# A nanobody interface with an Asgard OB-fold protein

The target is a Zn-ribbon domain-containing OB-fold protein from the Asgard group of archaea. Its modelled binding site combines a largely hydrophobic helical face, aromatic side chains on the strands, and loops that mix charged and nonpolar residues.

Target sequence: MVRQKGEFQIRWKTDLPYKWAIGKLAVKYFEELEKRRIMGSKCPKCGKMHMPPRGVCADCFVEMTVNDMVELSRKGTLKGFTVVNYPFVDPNTGAMRPFPYGYVICQLDGADTYLMHFCDETDHTKFKIGQRVEVVFCDELPKDHESYRPELKGDIYDIPFIRLLKDEEK

The binder is a nanobody (VHH) of 117 residues, with starting sequence: QVQLQESGGGLVQPGGSLRLSCAASGSDLIIIRMGWYRQAPGKQRELVAAISIIGKTNYADSVKGRFTISRDNAKNTVYLQMNSLKPEDTAVYYCTAKSFYSPFPYWGQGTQVTVSS

In silico complex, binder last:
């Protein structure tokens, strides 16, 4: 009878309405990403801002819906990093991701949670915890960049990486 | 976890048609992108077609006008209608799905499509 996955959701509420709410939240996130707006979800009870957005508040466990979604800054603060020095087959492209590459933990301005994503910096000595970072959209890249994808909007390729900001860029 | 089950591959003559299906099952089924990649012997795996949760489609140039991707969100199933098949379409076709919260996409085991006289 008891199974590992999904049991929490089954035991607490009917899965259908809950899954519909989370699905609508994901749809809204990508609809807004197509417009280059980055959305988090704000708990209506405690005000905790989730980015990536969540259907249930991490602290209060109350439901968040599309009406609780709020635009956030594309800039943030570096909270952690690593440089990966081994090959990785990118499941989205089927090709070997070039290495080394950066992988970062950052907090977008206004968020109370962290975003983990790729970073275009590969020299570990250039990372400083607390430095400013920015989400990069694929259609903002030079045309000859491998991640230049102006036709892809509202998709997982919209944000190829996070970049480190120079001091003058804040 | 998400499991992907592909079906619909096979042997077909040039100019023929096939319809591939891939159903996603398991927990955490907020699938934000589904698609098909293919790999011919001695070649790199390449995108064939993909479709996002909001219905945006992307096709490889080599299949535009001949292949159509669609999805049924209620069934978490993606379809690839392949018309006007050519010998160069011969490959193993892999279903892929990306869930909203998972850092990496899931892959099917692949289904063989062979276009030959």

Residues are numbered sequentially along each chain, without an antibody numbering scheme. All structures are computed, and each change in binding reflects how a prediction model rates that variant's interface, with nothing measured. Each candidate is made from, and compared with, the best design so far, called the parent.

In the starting model, binder Ile30 and Ile32 of CDR1 and Ile53 and Ile54 of CDR2 lie along the target's helical face, as does Phe100 of CDR3. Binder Arg33 and Lys56 form salt bridges with target Asp155 and Glu34, respectively.

## CDR3 and its neighbours on the aromatic surface

The predicted outcome of Phe104→Leu is no real change in binding to the target. Leucine rests against target Phe88 as the phenylalanine does, which suggests that this hydrophobic contact does not require a ring. Elsewhere, binder Arg33 gains a hydrogen bond to target Asn92, and binder Tyr37 meets target Pro91 and hydrogen-bonds to its backbone. These additions bring no net advantage, and Phe104 stays.

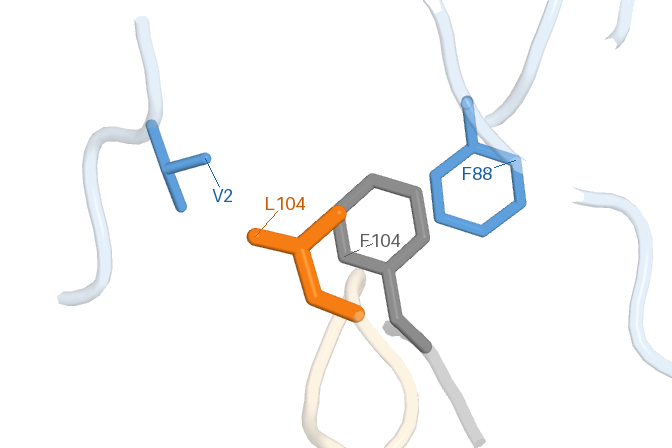
Phe104→Leu near target Val2 and Phe88, with the old side chain in gray, the new one in orange and target residues in blue. Throughout, dashed lines are the polar contacts of just the one model drawn; the discussion ignores those that don't recur across predictions.

Following Ile32→Met + Pro105→Asn, the binder is predicted to bind more weakly. Methionine keeps the isoleucine's contacts with target Phe30 and Ile156, and asparagine reaches target Pro91, whereas the proline has no steady partner. However, the pose shifts and binder Ile54 leaves target Val27. The longer methionine may displace the binder from the helix, but the two effects cannot be separated, and neither substitution is kept.

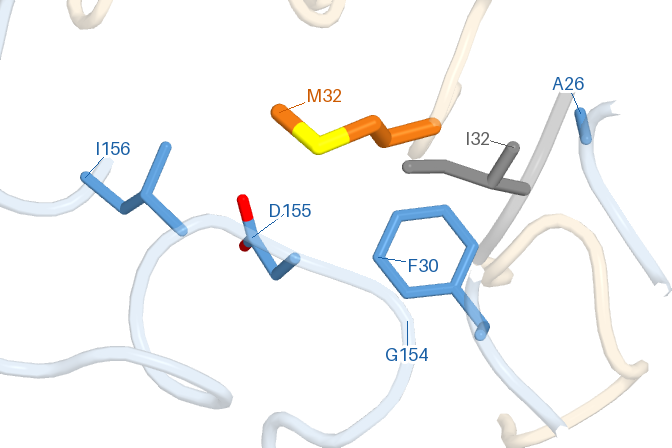
Ile32→Met beside target Ala26, Phe30 and Gly154 to Ile156.

With Phe100→Trp + Pro103→Met on the binder, predicted affinity increases relative to the parent. Tryptophan retains the contacts with target Tyr29 and Pro53, although the one with Phe30 is absent in this model. Methionine replaces a proline that lacks a consistent contact, and it settles against target Tyr103 and Phe118. A flexible, sulfur-containing chain suits aromatic faces, and an indole offers a broad nonpolar surface, so either substitution could contribute. Both are carried forward in the new parent.

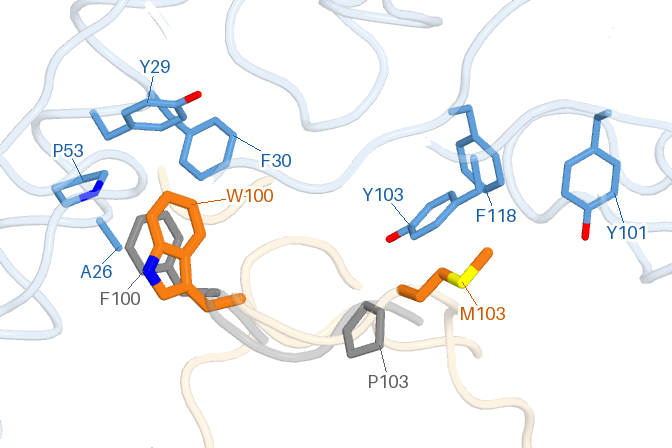
Phe100→Trp + Pro103→Met among target residues including Tyr29, Phe30, Pro53, Tyr103 and Phe118.

The computed outcome of Arg33→Lys + Ile54→Pro is a large loss of binding. Arginine forms a salt bridge with target Asp155 and lies against Ile156 and Tyr157. Lysine, despite its like charge, touches Asp155 without the bridge and hydrogen-bonds to the backbone of target Leu152. In CDR2, the isoleucine covers target Val27, Phe30, Glu31 and Gly154, whereas proline only grazes Val27 and Phe30. The pose moves, bringing binder Ile53 to target Ala26. Both polar and nonpolar losses may matter, and the candidate is set aside.

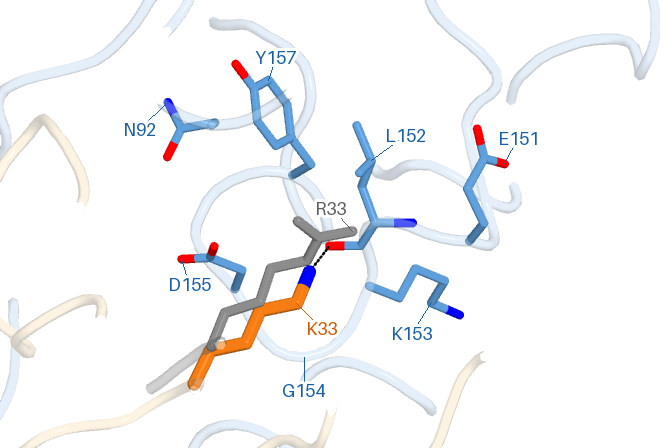
Arg33→Lys with target Asn92, Glu151 to Asp155, and Tyr157.

Following Met103→Leu, the binder is expected to bind about as strongly as before. In a shifted pose, leucine meets target Phe88 in place of Tyr103 and Phe118, and binder Trp107 loses its contact with target Pro91. One aromatic contact site may compensate for the other. The parent keeps its methionine.

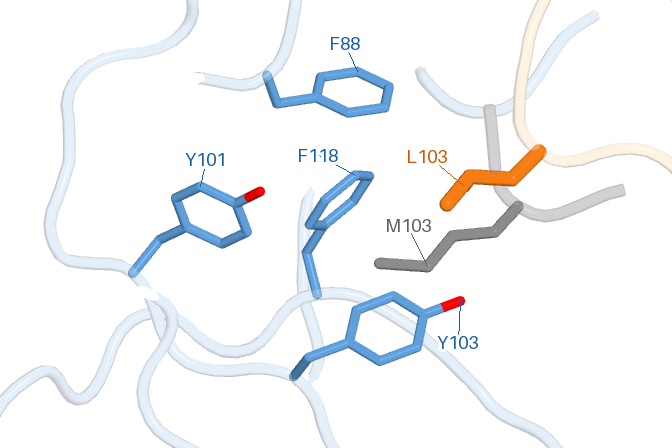
Met103→Leu among target Phe88, Tyr101, Tyr103 and Phe118.

With Ser27→Tyr + Trp100→Val, predicted affinity falls far below that of the parent. In the parent, the serine only brushes target Trp12, while the tryptophan lies against target Tyr29 and Pro53. The candidate cannot be placed reliably on the target, so its contacts offer no explanation. Removal of the large CDR3 ring is a plausible cause, although added bulk in CDR1 may also interfere. Neither substitution is retained.

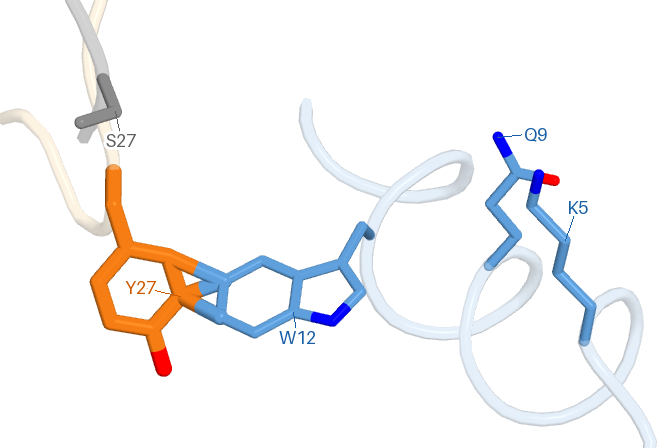
Ser27→Tyr with target Lys5, Gln9 and Trp12.

The predicted outcome of Arg33→Gly + Phe104→Trp is a loss of binding. Glycine gives up the salt bridge to target Asp155 and the contacts with Ile156 and Tyr157. Tryptophan keeps target Phe88 and extends to target Arg97, Tyr101 and Phe118. As the pose changes, binder Tyr94 and Met103 gain target Thr93 and His117, respectively, while binder Ile54 and Pro105 lose target Gly154 and Pro91. The wider CDR3 footprint apparently does not make up for the missing arginine, and the parent stands.

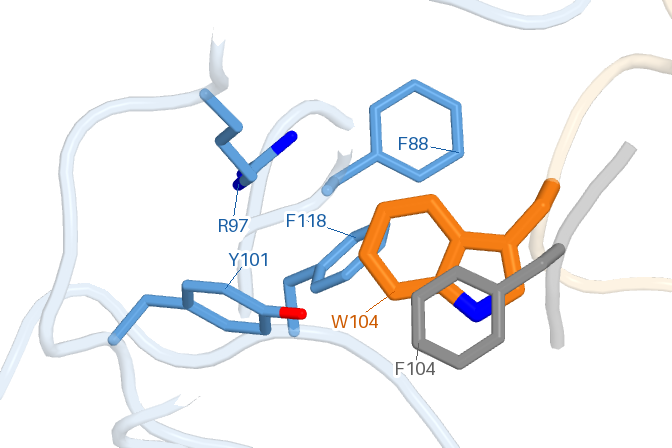
Phe104→Trp with target Phe88, Arg97, Tyr101 and Phe118.

## Around target Phe30 and the Asp155 loop

Following Ile32→Val, the binder is predicted to bind more strongly. Valine is also β-branched but has one carbon fewer, and it keeps the same target partners, Phe30 and Ile156. The pose adjusts, and binder Pro105 and Trp107 both leave target Pro91. The contacts alone do not explain the gain, though a smaller side chain may let its neighbours seat better. This candidate becomes the parent, carrying Val32, Trp100 and Met103.

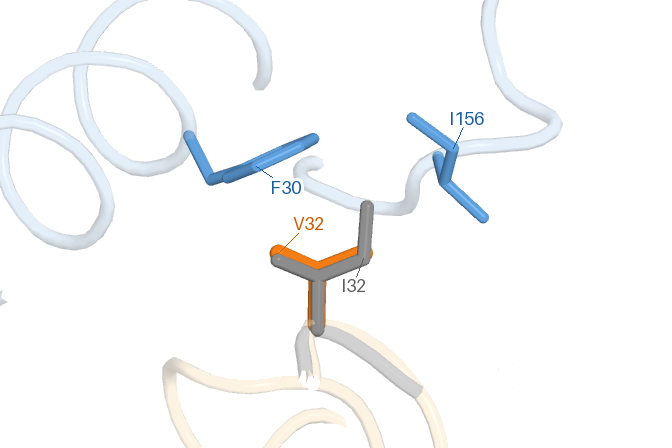
Ile32→Val with target Phe30 and Ile156.

With Val32→Ile + Lys56→Arg, modelled affinity decreases relative to the parent. The restored isoleucine touches target Phe30 but not Ile156. Arginine preserves the salt bridge to target Glu34 and also lies against target Lys153, while in the altered pose binder Arg33 loses target Tyr157. Undoing the preceding substitution could account for the decline, so the arginine's share is uncertain. The parent keeps Val32 and Lys56.

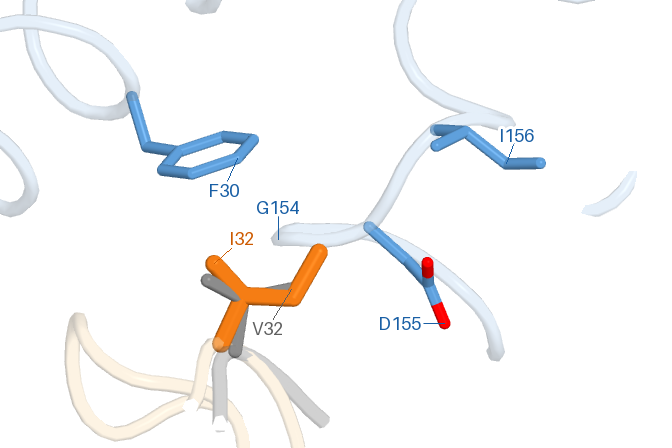
Val32→Ile beside target Phe30 and Gly154 to Ile156.

The computed outcome of Asn58→Ser is essentially unchanged binding. Asparagine makes only glancing contact with target Arg149, Glu151 and Leu152, and serine has no lasting partner. Binder Ser52 gains a hydrogen bond to the backbone of target Gly154. Position 58 appears peripheral, and the substitution is not adopted.

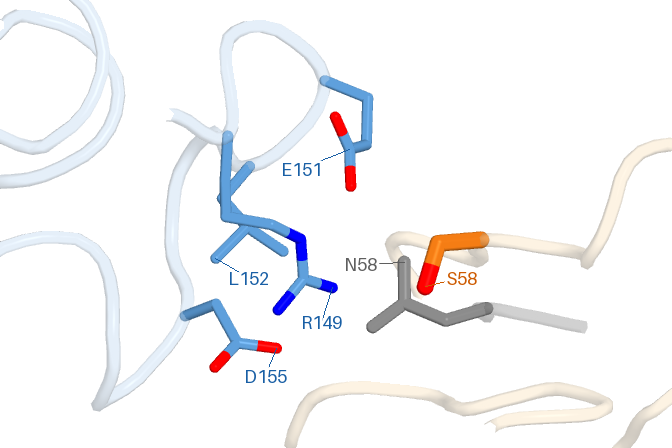
Asn58→Ser with target Arg149, Glu151, Leu152 and Asp155.

## The strand patch and the helical face

Following Met103→Val, the binder is expected to bind more weakly. Methionine lies against target Tyr103 and Phe118, whereas valine scarcely reaches the tyrosine. The shifted pose adds a hydrogen bond from binder Ser52 to the target Gly154 backbone and a contact between binder Pro105 and target Pro91. Since leucine is tolerated in an earlier parent, the likely problem is valine's short reach. Met103 stays.

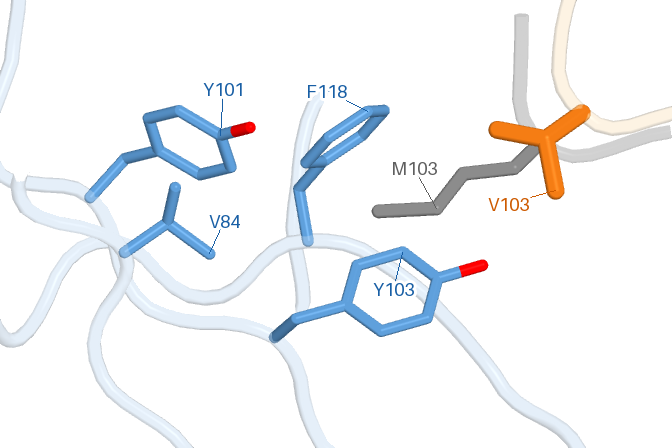
Met103→Val among target Val84, Tyr101, Tyr103 and Phe118.

With Ile53→Val, predicted affinity drops sharply relative to the parent. Valine still contacts target Val27 and Phe30, but the pose moves and binder Trp100 picks up target Pro52. These contacts do not explain so large a loss; the isoleucine's extra carbon may fill space against the helix that valine leaves open. The same trimming that is favoured at binder position 32 is thus costly here, and Ile53 is retained.

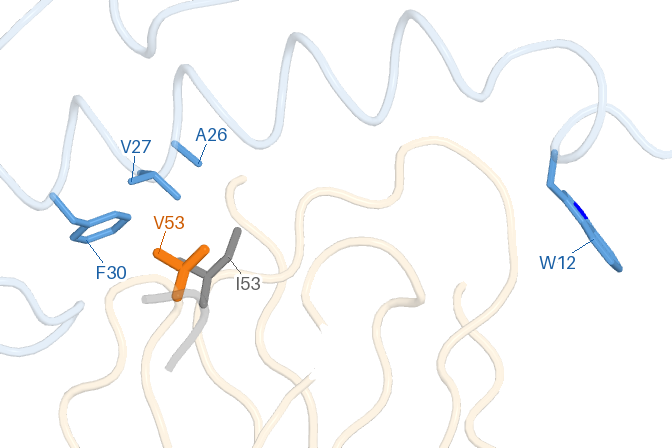
Ile53→Val with target Trp12, Ala26, Val27 and Phe30.

The predicted outcome of Ser52→Thr is no appreciable change in binding. Serine skims target Gly154 and Asp155, and threonine, with its added methyl group, makes fuller contact with Asp155. There seems to be room for the methyl but little benefit from it, so the parent is unchanged.

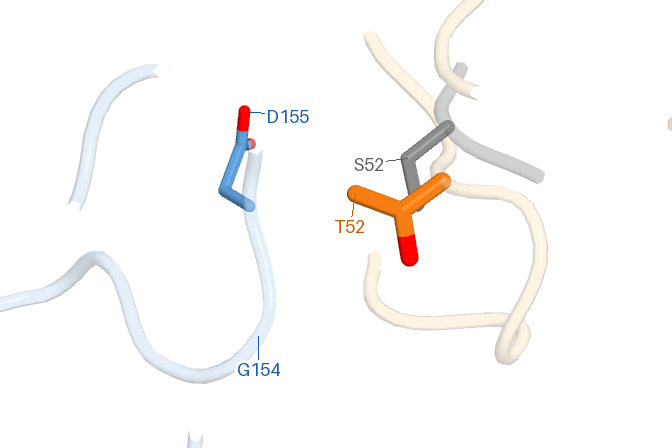
Ser52→Thr beside target Gly154 and Asp155.

Following Arg33→His + Ile54→Val, the binder is predicted to bind far more weakly. Histidine, shorter and mostly uncharged at neutral pH, hydrogen-bonds to target Asn92 and touches Asp155 without a salt bridge. Valine keeps target Val27, Phe30 and Glu31 but loses Gly154. The pose shifts: binder Val32 and Lys98 leave target Ile156, and binder Lys56 loses its bridge to target Glu34, although binder Pro105 gains target Pro91. This broad disruption cannot be assigned to either substitution alone, and both are discarded.

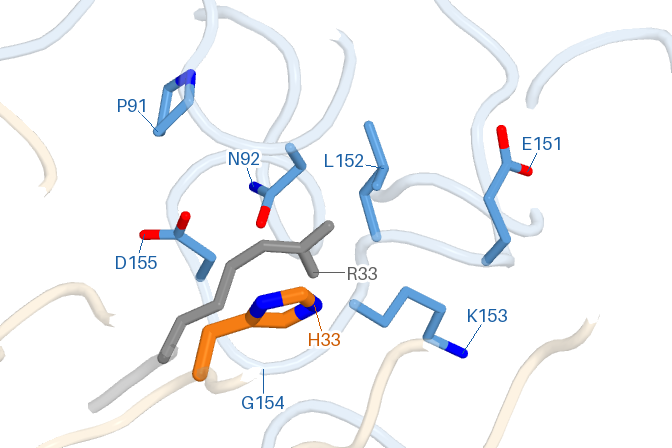
Arg33→His with target Pro91, Asn92 and Glu151 to Asp155.

With Ile53→Val + Met103→Leu, computed affinity is much lower than the parent's. Valine keeps target Val27 and Phe30, and leucine keeps target Tyr103 and Phe118. As with Ile53→Val alone, the pose shifts and binder Trp100 gains target Pro52. That substitution causes a large predicted loss by itself, while Met103→Leu is neutral in an earlier parent, so the valine is the probable cause. Neither is carried forward.

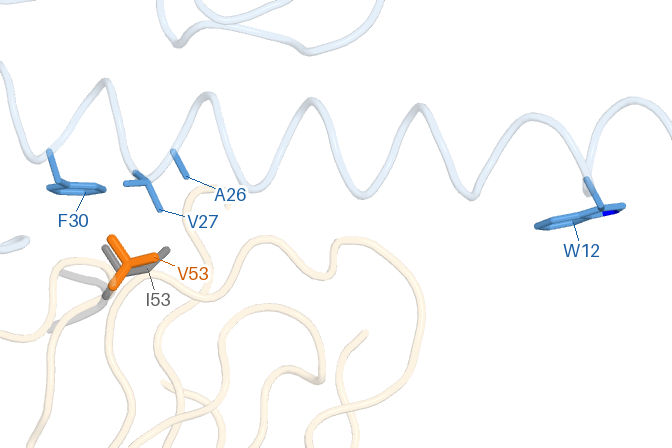
Ile53→Val in the paired candidate, with target Trp12, Ala26, Val27 and Phe30.

The modelled outcome of Ile30→Met + Lys56→Arg is a large loss of binding. Methionine keeps target Ile22 and adds Ala26. Arginine maintains the bridge to target Glu34 but brings its positive charge close to target Lys153. In the changed pose, binder Tyr37 contacts target Asn92 and hydrogen-bonds to its backbone, and binder Pro105 meets target Pro91. Charge repulsion may contribute, and both candidates with Arg56 fare worse, but it is never tested alone. The parent remains as it is.

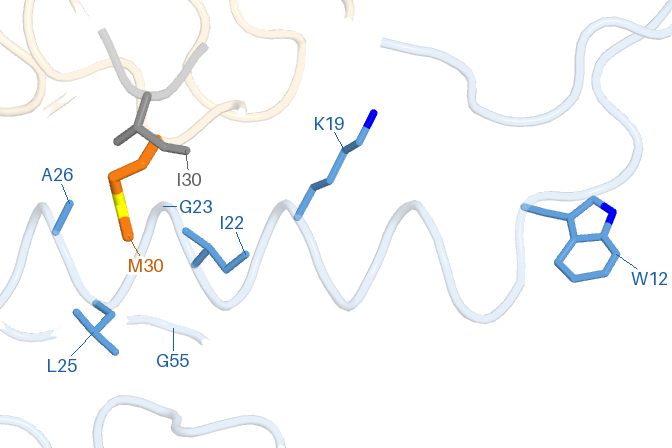
Ile30→Met among target residues including Lys19, Ile22, Leu25 and Ala26.

## The aromatic side chains of CDR3

Following Trp100→Tyr, the binder is expected to bind much more weakly. In the current parent, tryptophan spans target Ile22, Ala26, Tyr29, Phe30 and Pro53. Tyrosine, in a shifted pose, contacts only target Phe30 and Pro52. Its smaller ring with a polar tip probably cannot cover this hydrophobic surface as the indole does, and Trp100 is kept.

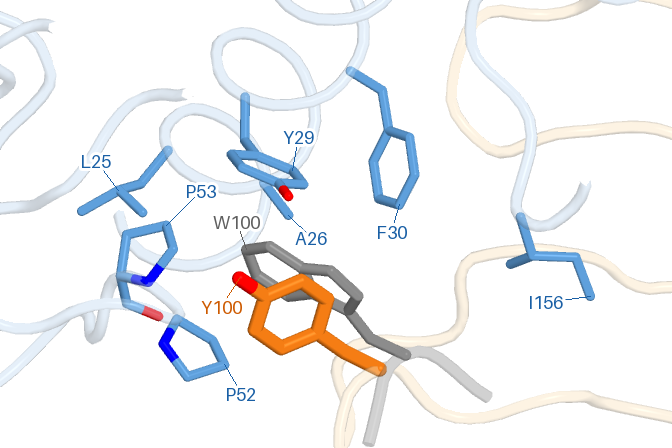
Trp100→Tyr among target residues including Ala26, Tyr29, Phe30, Pro52 and Pro53.

With Phe104→Tyr, predicted affinity decreases relative to the parent. Phenylalanine rests on target Phe88, whereas tyrosine holds no stable contact with the target. Leucine and tryptophan both preserve the Phe88 contact, so the difficulty probably lies in accommodating the hydroxyl group rather than in size. Phe104 stays.

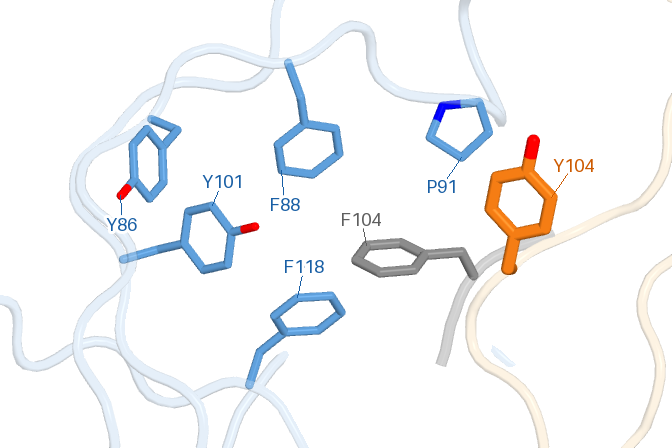
Phe104→Tyr with target Tyr86, Phe88, Pro91, Tyr101 and Phe118.

## The interface as a whole

The best design is the starting nanobody with Ile32→Val + Phe100→Trp + Pro103→Met. It is predicted to bind far more strongly than the start, although confidence in its modelled interface is only moderate.

Final sequence: QVQLQESGGGLVQPGGSLRLSCAASGSDLIIVRMGWYRQAPGKQRELVAAISIIGKTNYADSVKGRFTISRDNAKNTVYLQMNSLKPEDTAVYYCTAKSWYSMFPYWGQGTQVTVSS

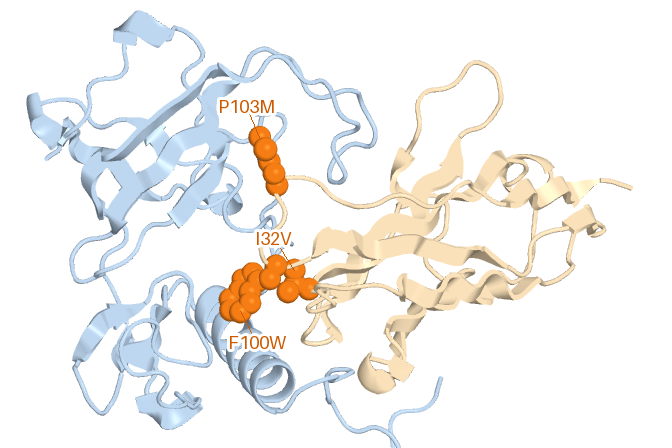
The final complex, with the target in pale blue, the binder in pale orange and the side chains that differ from the start as orange spheres.

The predictions favour a binder that covers the target's helical face with closely sized hydrophobic side chains. That means tryptophan at binder position 100, reaching from target Ile22 to Pro53; isoleucine at 53, against target Val27 and Phe30; and the smaller valine at 32, against target Phe30 and Ile156. Binder Ile30 and Ile54 complete this surface, though neither is varied alone. On the target's other aromatic residues, the models prefer a long nonpolar chain such as methionine or leucine at binder position 103, and phenylalanine or leucine at 104.

Beside these contacts, the favoured design pairs binder Arg33 with target Asp155 and binder Lys56 with target Glu34. Every candidate that replaces either is predicted to bind more weakly, although each also carries a second substitution. Binder positions 52 and 58 tolerate the small changes tried.

The predictions argue against valine at binder positions 53 and 103, tyrosine at 100 and 104 and, less certainly, arginine at 56 near target Lys153. Added contacts with target Pro91 and Asn92 accompany no predicted gain, so fit at the central positions appears to matter more than a wider footprint.